Scientist: Which surface of the target does this nanobody cover? The target is an XRE family transcriptional regulator from Staphylococcus, possibly just one domain of it.

Target sequence: MEYRNLENLKETLLEHAQELLKGLRNSEYTVQEISESSGIHQQQIYAYKDNRRNINNARFETLIKFENAYIYINNKQN

Starting nanobody sequence: EVQLVESGGGLVQAGGSLGLSCSASGLTSPIVAMGWYRQAPGKQREFVARILSSGYTKYADTVKGRFTISRDNAKNTVYLQMNSLKPEDTAVYYCSSVDTSENEYWGQGTLVTVSS

Here is the predicted structure of the unmutated complex.
């Protein structure tokens, strides 16, 4: 039986994006920092932060961009 | 045609080391993740390690501290350095990749045999 690599990857990306948004809502960093490190426009990030867009419905490309910000933020917190 | 080609497999004594590599060619979209799975005879294929283009790495608990995954983004090549090898690491190791268009690719595998 073959293990589905893509589905497990998507779960990881979603978990990281959810953690990133949680920190953003707690003011641990700014929308500008996330925008610069992800390449996602600030208005779209605000929409996720304020729950006007559901991160669970984000496209794969958007989750990849959030992952770049996730790694940037985690490296900076050292 | 997208192809993943593994190399570096072979026979090694317990406690030894091996390095695997996997190169992707023929890509139509950028790669977002590359990784390694393994399958021992009579067992299900299991996750070993994955590295994302972001640099995030993940390992199976059974290999943490012994195996290191790395990537050369410019060459679309992933490496697996395997240290402190045990007989239970004996398996066919498969390279995998996922691109930004959600396509999955797999290599044909390379055999690693660890003797006691």
């Amino acid at each position: 039986m073959e293990y589905r690599n893509l589905e497990n990857l998507k779960e990881t990306l979603l978990e990281h994006a959810q953690e990133l948004l949680k920190g953003l809502r707690n003011s641990e960093y700014t929308v500008q920092e996330i925008s610069e490190s992800s390449g996602i426009h600030q208005q779209q990030i605000y929409a996720y932060k304020d729950n006007r867009r559901n991160i669970n419905n984000a496209r794969f490309e958007t989750l990849i961009k959030f992952e770049n910000a996730y790694i940037y933020i985690n490296n900076k917190q050292n | 045609e997208v192809q993943l080609v593994e190399s570096g497999g072979g026979l090694v004594q317990a406690g030894g080391s091996l390095g695997l590599s996997c190169s992707a060619s023929g890509l139509t979209s950028p790669i977002v993740a590359m990784g390694w799975y393994r399958q021992a005879p009579g067992k299900q294929r299991e996750f070993v390690a994955r590295i994302l283009s972001s640099g995030y790495t993940k390992y199976a608990d059974t290999v943490k501290g012994r195996f290191t995954i790395s990537r050369d983004n410019a060459k679309n090549t992933v490496y697996l350095q395997m240290n402190s090898l045990k007989p239970e690491d004996t398996a066919v190791y498969y390279c995998s990749s996922v691109d930004t268009s959600e396509n999955e690719y797999w290599g044909q595998g390379t055999l690693v045999t660890v003797s006691s």

Colleague: It covers a mostly helical patch. The target's Leu6, Leu9, Phe60, Ile64 and Ile71 offer hydrophobic surface, among polar residues such as Asn5, Lys10, Thr12 and Glu67. All the structures and binding effects here are computed, and none is measured. Numbering runs sequentially along each chain, with no antibody scheme.

Scientist: Every swap is in the nanobody, and each mutant is built on the running best and compared with it. What does Ser54→Ile/Thr100→Arg do? Ser54 in CDR2 hydrogen-bonds to the target's Glu67 and lies against Ile71, while Thr100 in CDR3 grazes Phe60 and Ile64.

Colleague: Predicted binding is reduced, and the complex can't be modelled reliably. Isoleucine has no hydroxyl for Glu67, and arginine may be unwelcome beside hydrophobic residues. Either could be responsible.

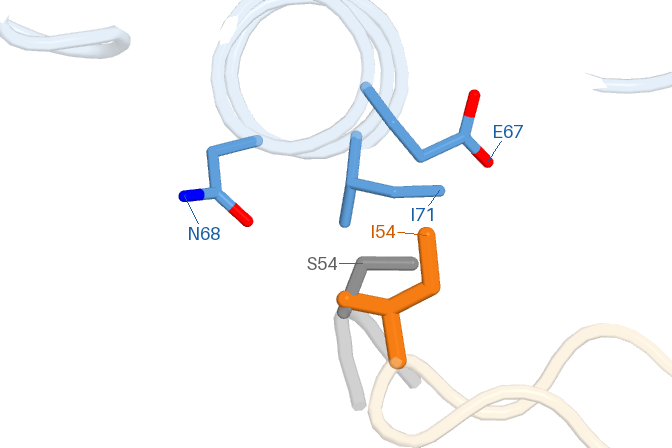
Ser54→Ile is shown near Glu67, Asn68 and Ile71, with the old side chain gray, the new one orange and target residues blue. Here and below, any dashes link polar atoms that lie close in one sampled model; the discussion ignores those that don't recur across predictions.

Scientist: And Arg50→Leu/Glu104→Leu? Arg50 in CDR2 hydrogen-bonds to the target's Asn5. Glu104 in CDR3 rests on Asn5 and Leu6 and hydrogen-bonds to the Leu6 backbone.

Colleague: Computed binding goes down. Leu50 only brushes Leu6 and Glu7, and Leu104 keeps just the Asn5 contact. The nanobody's Tyr37 also leaves Tyr3, and its Glu102 stops packing against Lys10. Leucine side chains can't replace the hydrogen bonds, which probably matters.

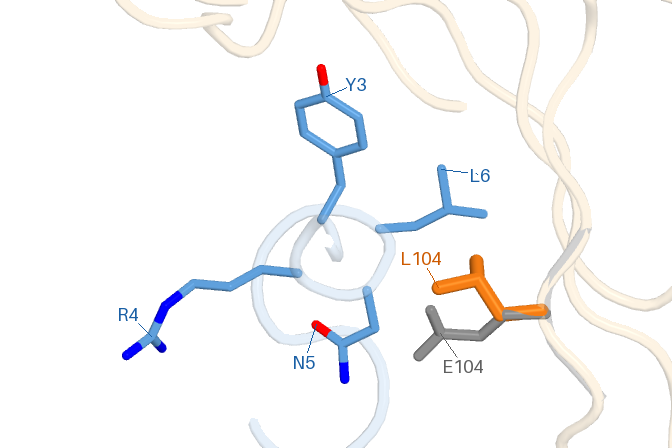
Glu104→Leu is shown with the target's Tyr3, Arg4, Asn5 and Leu6.

Scientist: What about Glu104→Met alone, at that same spot against Asn5 and Leu6?

Colleague: It underperforms in silico. Methionine touches the target's Glu2 instead, and the framework residues Tyr37 and Trp106 lose Tyr3 and Asn5 respectively. I infer that the carboxylate helps hold the start of this target helix against the nanobody.

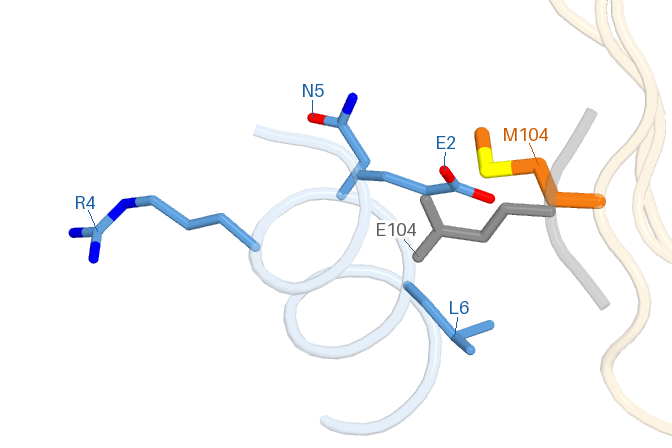
Glu104→Met is shown with the target's Glu2, Arg4, Asn5 and Leu6.

Scientist: How does Tyr56→Leu/Ser97→Asp fare? Tyr56 in CDR2 lies across the target's Thr12, His16 and Ile71, and Ser97 in CDR3 hardly reaches Asn5.

Colleague: Predicted binding is greatly reduced, with no trustworthy binding arrangement. Leucine may be too small to cover what the ring covers, or aspartate may put a charge where it fits poorly.

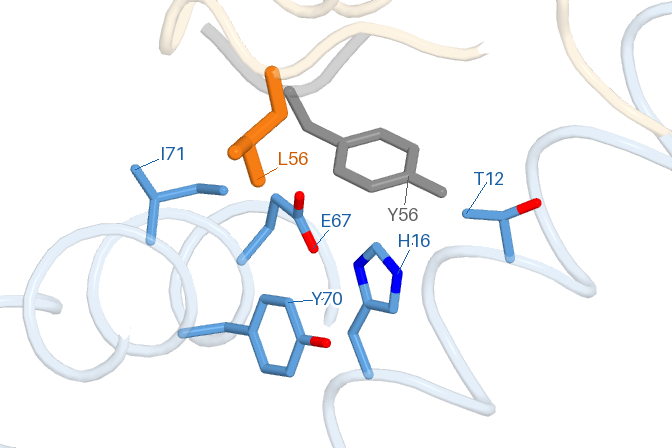
Tyr56→Leu, laid onto the earlier design's pose, is shown with the target's Thr12, His16, Glu67, Tyr70 and Ile71.

Scientist: And Lys58→Glu/Ser97→Ile? Lys58 in CDR2 just grazes the target's Thr12, as Ser97 does Asn5.

Colleague: Predicted binding is improved, so this becomes the running best. Glu58 hydrogen-bonds to Thr12, while Ile97 makes no lasting target contact. A carboxylate suits a threonine hydroxyl, but isoleucine might also steady the strand leading into CDR3, so neither swap gets sole credit.

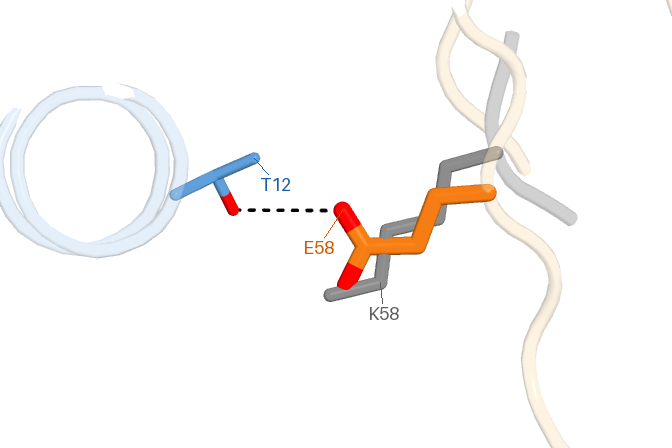
Lys58→Glu is shown beside the target's Thr12.

Scientist: With those carried forward, what does Leu52→Tyr/Val98→Ser do? Leu52 in CDR2 sits against the target's Leu9 and Glu67, and Val98 in CDR3 also touches Leu9.

Colleague: Computed binding goes down sharply. Tyr52 contacts Leu9, Thr12 and Leu13 and hydrogen-bonds to Thr12, which Glu58 now packs against too. But the contact from position 52 to Glu67 is gone, and Ser98 only skims Asn5, Leu6 and Leu9. Losing hydrophobic cover at position 98 may outweigh the gains, or tyrosine may be too bulky.

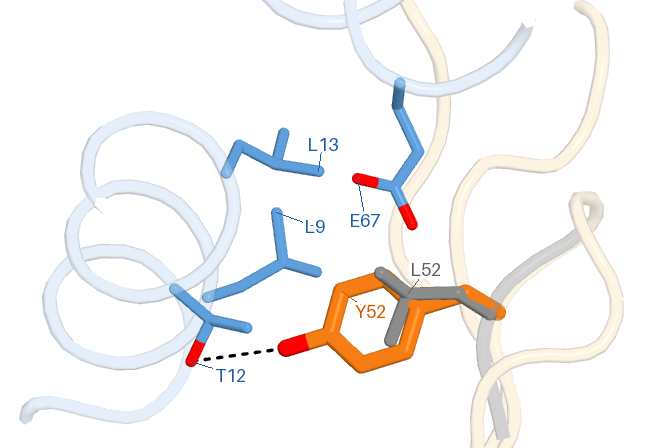
Leu52→Tyr is shown with the target's Leu9, Thr12, Leu13 and Glu67.

Scientist: What about Leu52→Ile/Asp99→Ile? Leu52 again starts on Leu9 and Glu67, and Asp99 in CDR3 has only a glancing contact with the target's Phe60.

Colleague: Predicted binding is essentially unchanged, and the running best stays. Ile52 keeps Leu9 and trades Glu67 for Leu13, Ile99 remains marginal, and Val98 picks up Leu6 and Phe60. A similarly sized hydrophobic residue seems tolerable at position 52, unless the swaps offset each other.

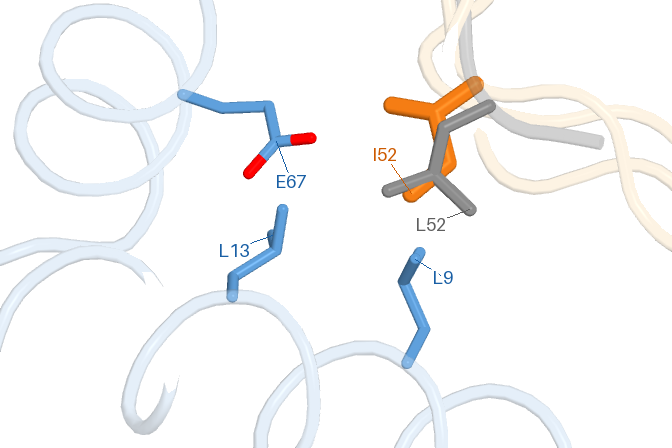
Leu52→Ile is shown with the target's Leu9, Leu13 and Glu67.

Scientist: Then Ser54→Lys/Glu58→Asp? Those residues hydrogen-bond to the target's Glu67 and Thr12, respectively.

Colleague: That pair is computed to be unfavorable. Lys54 lies against Asn68 and Ile71 without forming a salt bridge to Glu67, and Asp58 has no steady partner, perhaps because it is too short. Val98 gains Leu6, but that apparently doesn't make up for the lost hydrogen bonds.

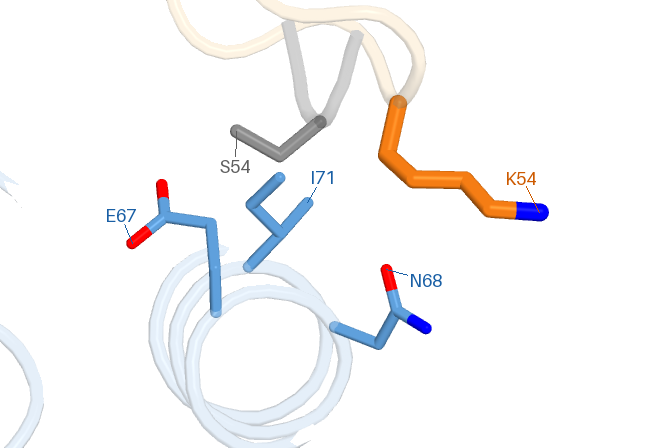
Ser54→Lys is shown with the target's Glu67, Asn68 and Ile71.

Scientist: What happens with Glu102→Pro? This CDR3 glutamate packs against the target's Leu6, Lys10 and Phe60, and forms a salt bridge with Lys10.

Colleague: Predicted binding is reduced. Proline keeps Leu6 and Phe60 but loses Lys10, and the nanobody's Trp106 loses a contact with Tyr3. The charge pair probably contributes, though proline also constrains the loop backbone.

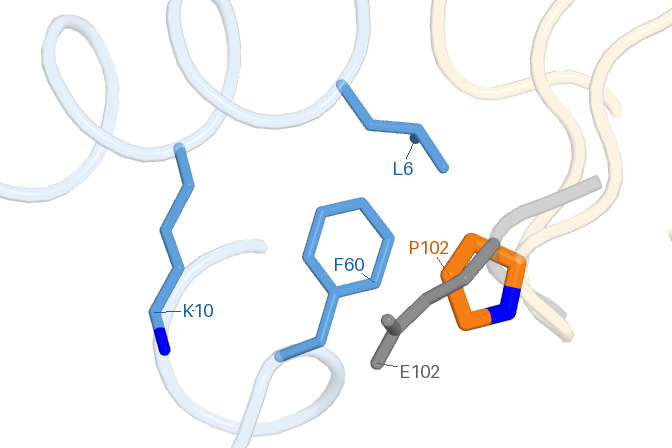
Glu102→Pro is shown with the target's Leu6, Lys10 and Phe60.

Scientist: And Val98→Leu/Glu104→Ile? In the running best, Val98 touches the target's Leu9, while Glu104 rests on Asn5 and hydrogen-bonds to it.

Colleague: This mutant underperforms badly in silico, and its placement on the target is uncertain. That fits the earlier losses on replacing Glu104 with a nonpolar residue. Leucine's shape may also fit poorly at position 98, but the effects can't be separated.

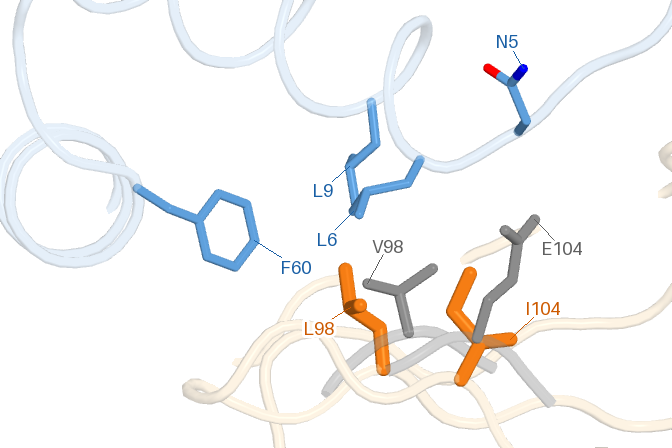
Val98→Leu/Glu104→Ile is shown with the target's Asn5, Leu6, Leu9 and Phe60.

Scientist: How about Leu52→Ala/Glu102→Asp? Leu52 meets the target's Leu9 and Glu67, and Glu102 meets Leu6, Phe60 and its salt-bridge partner Lys10.

Colleague: Computed binding goes down steeply, and no dependable complex emerges. Both side chains get shorter. Alanine may leave Leu9 poorly covered, and aspartate, despite keeping the charge, may lack the reach.

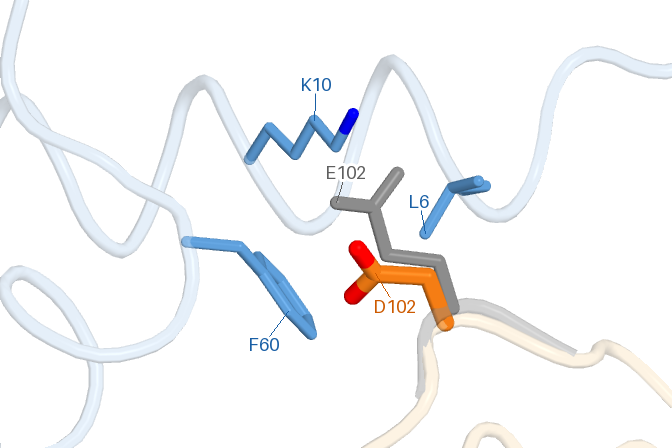
Glu102→Asp, laid onto the earlier design's pose, is shown with the target's Leu6, Lys10 and Phe60.

Scientist: What does Leu52→Gly do by itself, at that position against Leu9 and Glu67?

Colleague: It is computed to be strongly unfavorable, again without a reliable pose. Changing this position alone is enough for a large loss. The side chain likely supplies important packing, and glycine may also loosen CDR2.

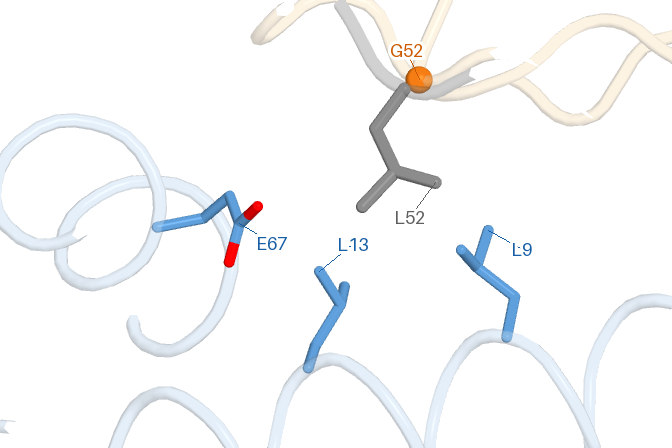
Leu52→Gly is shown with the target's Leu9, Leu13 and Glu67.

Scientist: And Leu52→Ser/Glu102→Thr? The old contacts are Leu9 and Glu67 for the leucine, and Leu6, Lys10 and Phe60 for the glutamate.

Colleague: Predicted binding is much reduced, and the complex is too uncertain to read contacts from. Serine is small, like alanine and glycine, and threonine can't form the salt bridge, so both may contribute.

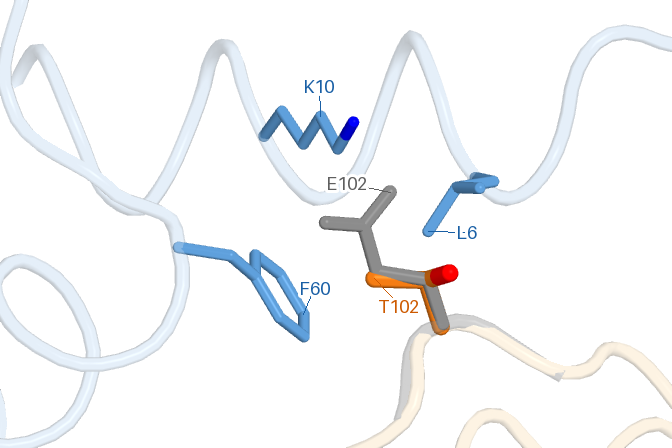
Glu102→Thr, laid onto the earlier design's pose, is shown with the target's Leu6, Lys10 and Phe60.

Scientist: What about Val98→Ile, where the valine rests on the target's Leu9?

Colleague: It outperforms the running best in silico and takes its place. Ile98 contacts Asn5 and Leu6 as well as Leu9, although the nanobody's Arg50 loses a contact with Leu9. Isoleucine keeps valine's branching next to the backbone and adds a carbon, which probably fills the space better.

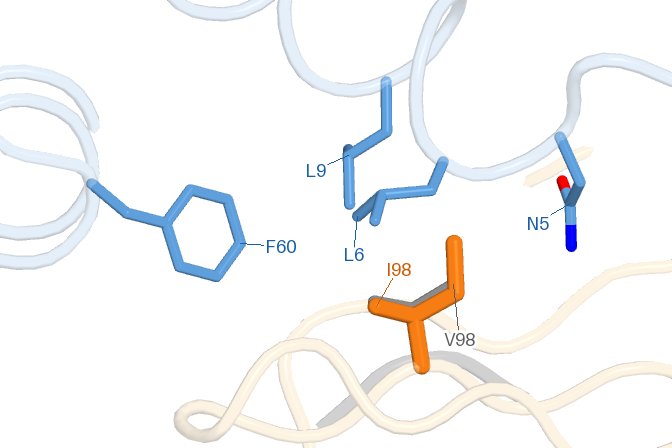
Val98→Ile is shown with the target's Asn5, Leu6, Leu9 and Phe60.

Scientist: With Ile98 in place, how does Leu52→His/Thr100→Ile fare? Leu52 still touches the target's Leu9 and Glu67, and Thr100 now lies against Ile64.

Colleague: Computed binding goes up, making this the running best. His52 packs against Leu9 and Thr12 and hydrogen-bonds to Glu67. Ile100 contacts Glu61 and Ile64, and Glu104 regains its bond to the Leu6 backbone. Histidine plausibly supplies both bulk and a donor, while isoleucine suits the nonpolar Ile64. Their separate shares are unknown.

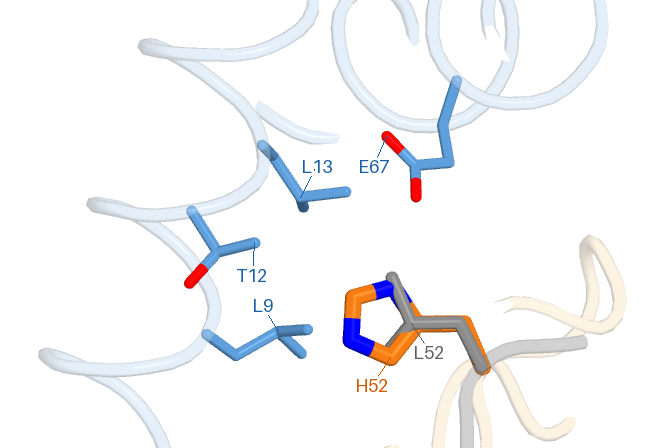
Leu52→His is shown with the target's Leu9, Thr12, Leu13 and Glu67.

Scientist: And Thr28→Lys/Ser29→Val, in CDR1, where neither residue has a steady target contact?

Colleague: Predicted binding is about unchanged, so the swaps aren't kept. The new side chains don't engage the target either, which probably explains it.

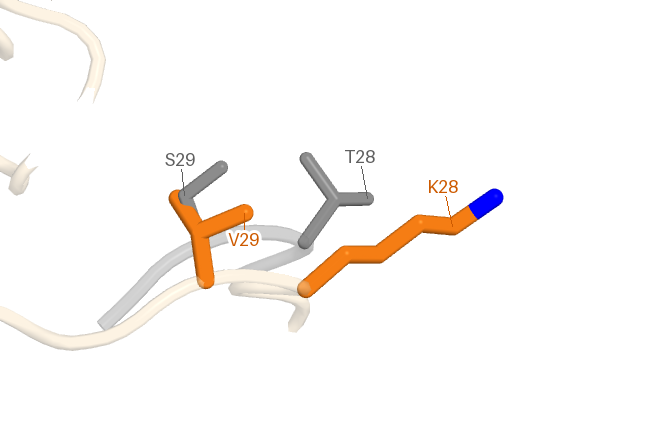
Thr28→Lys/Ser29→Val is shown, with no target residue close enough to be drawn.

Scientist: Which design is best overall?

Colleague: The one carrying Leu52→His/Lys58→Glu/Ser97→Ile/Val98→Ile/Thr100→Ile. Its predicted binding is greatly improved over the start, and its interface is modelled with confidence.

Final nanobody sequence: EVQLVESGGGLVQAGGSLGLSCSASGLTSPIVAMGWYRQAPGKQREFVARIHSSGYTEYADTVKGRFTISRDNAKNTVYLQMNSLKPEDTAVYYCSIIDISENEYWGQGTLVTVSS

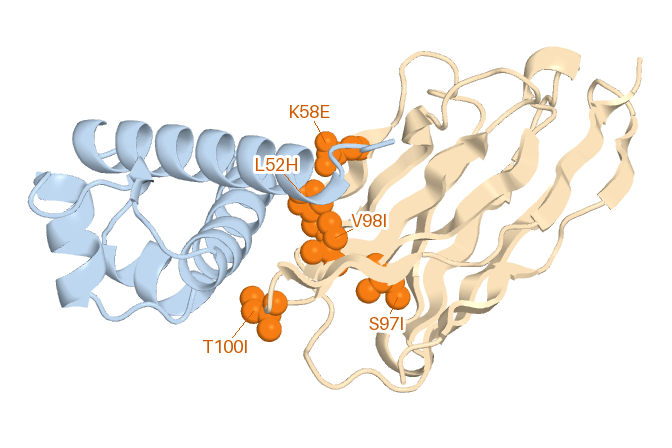
The whole final complex is shown with the target pale blue, the binder pale orange and the side chains that differ from the start as orange spheres.

Scientist: So what does this target want from a binder?

Colleague: The predictions favor well-fitted hydrophobic packing bordered by polar partners. The nanobody's Ala33 and Ile98 cover the target's Leu9, with Ile98 also reaching Leu6. Val32 meets Phe60 and Ile64, Ile100 adds to the Ile64 contact, and Tyr56 lies on His16 and Ile71. Position 52 appears to need a medium-sized side chain against Leu9, and histidine there can also bond to Glu67.

They also favor glutamate at 102 for the target's Lys10 and at 104 for the Leu6 backbone, with hydrogen-bonding residues such as Tyr37, Arg50 and Ser96 around Asn5. Glu58 and Ile97 arrive together in an improved mutant, but neither shows a steady contact in the final model, so their roles are less certain.

The predictions argue against tiny residues at 52, nonpolar ones at 104 and giving up Glu102. Bulkier residues at 54, serine or leucine at 98 and leucine at 56 also look risky, though that evidence comes only from paired swaps.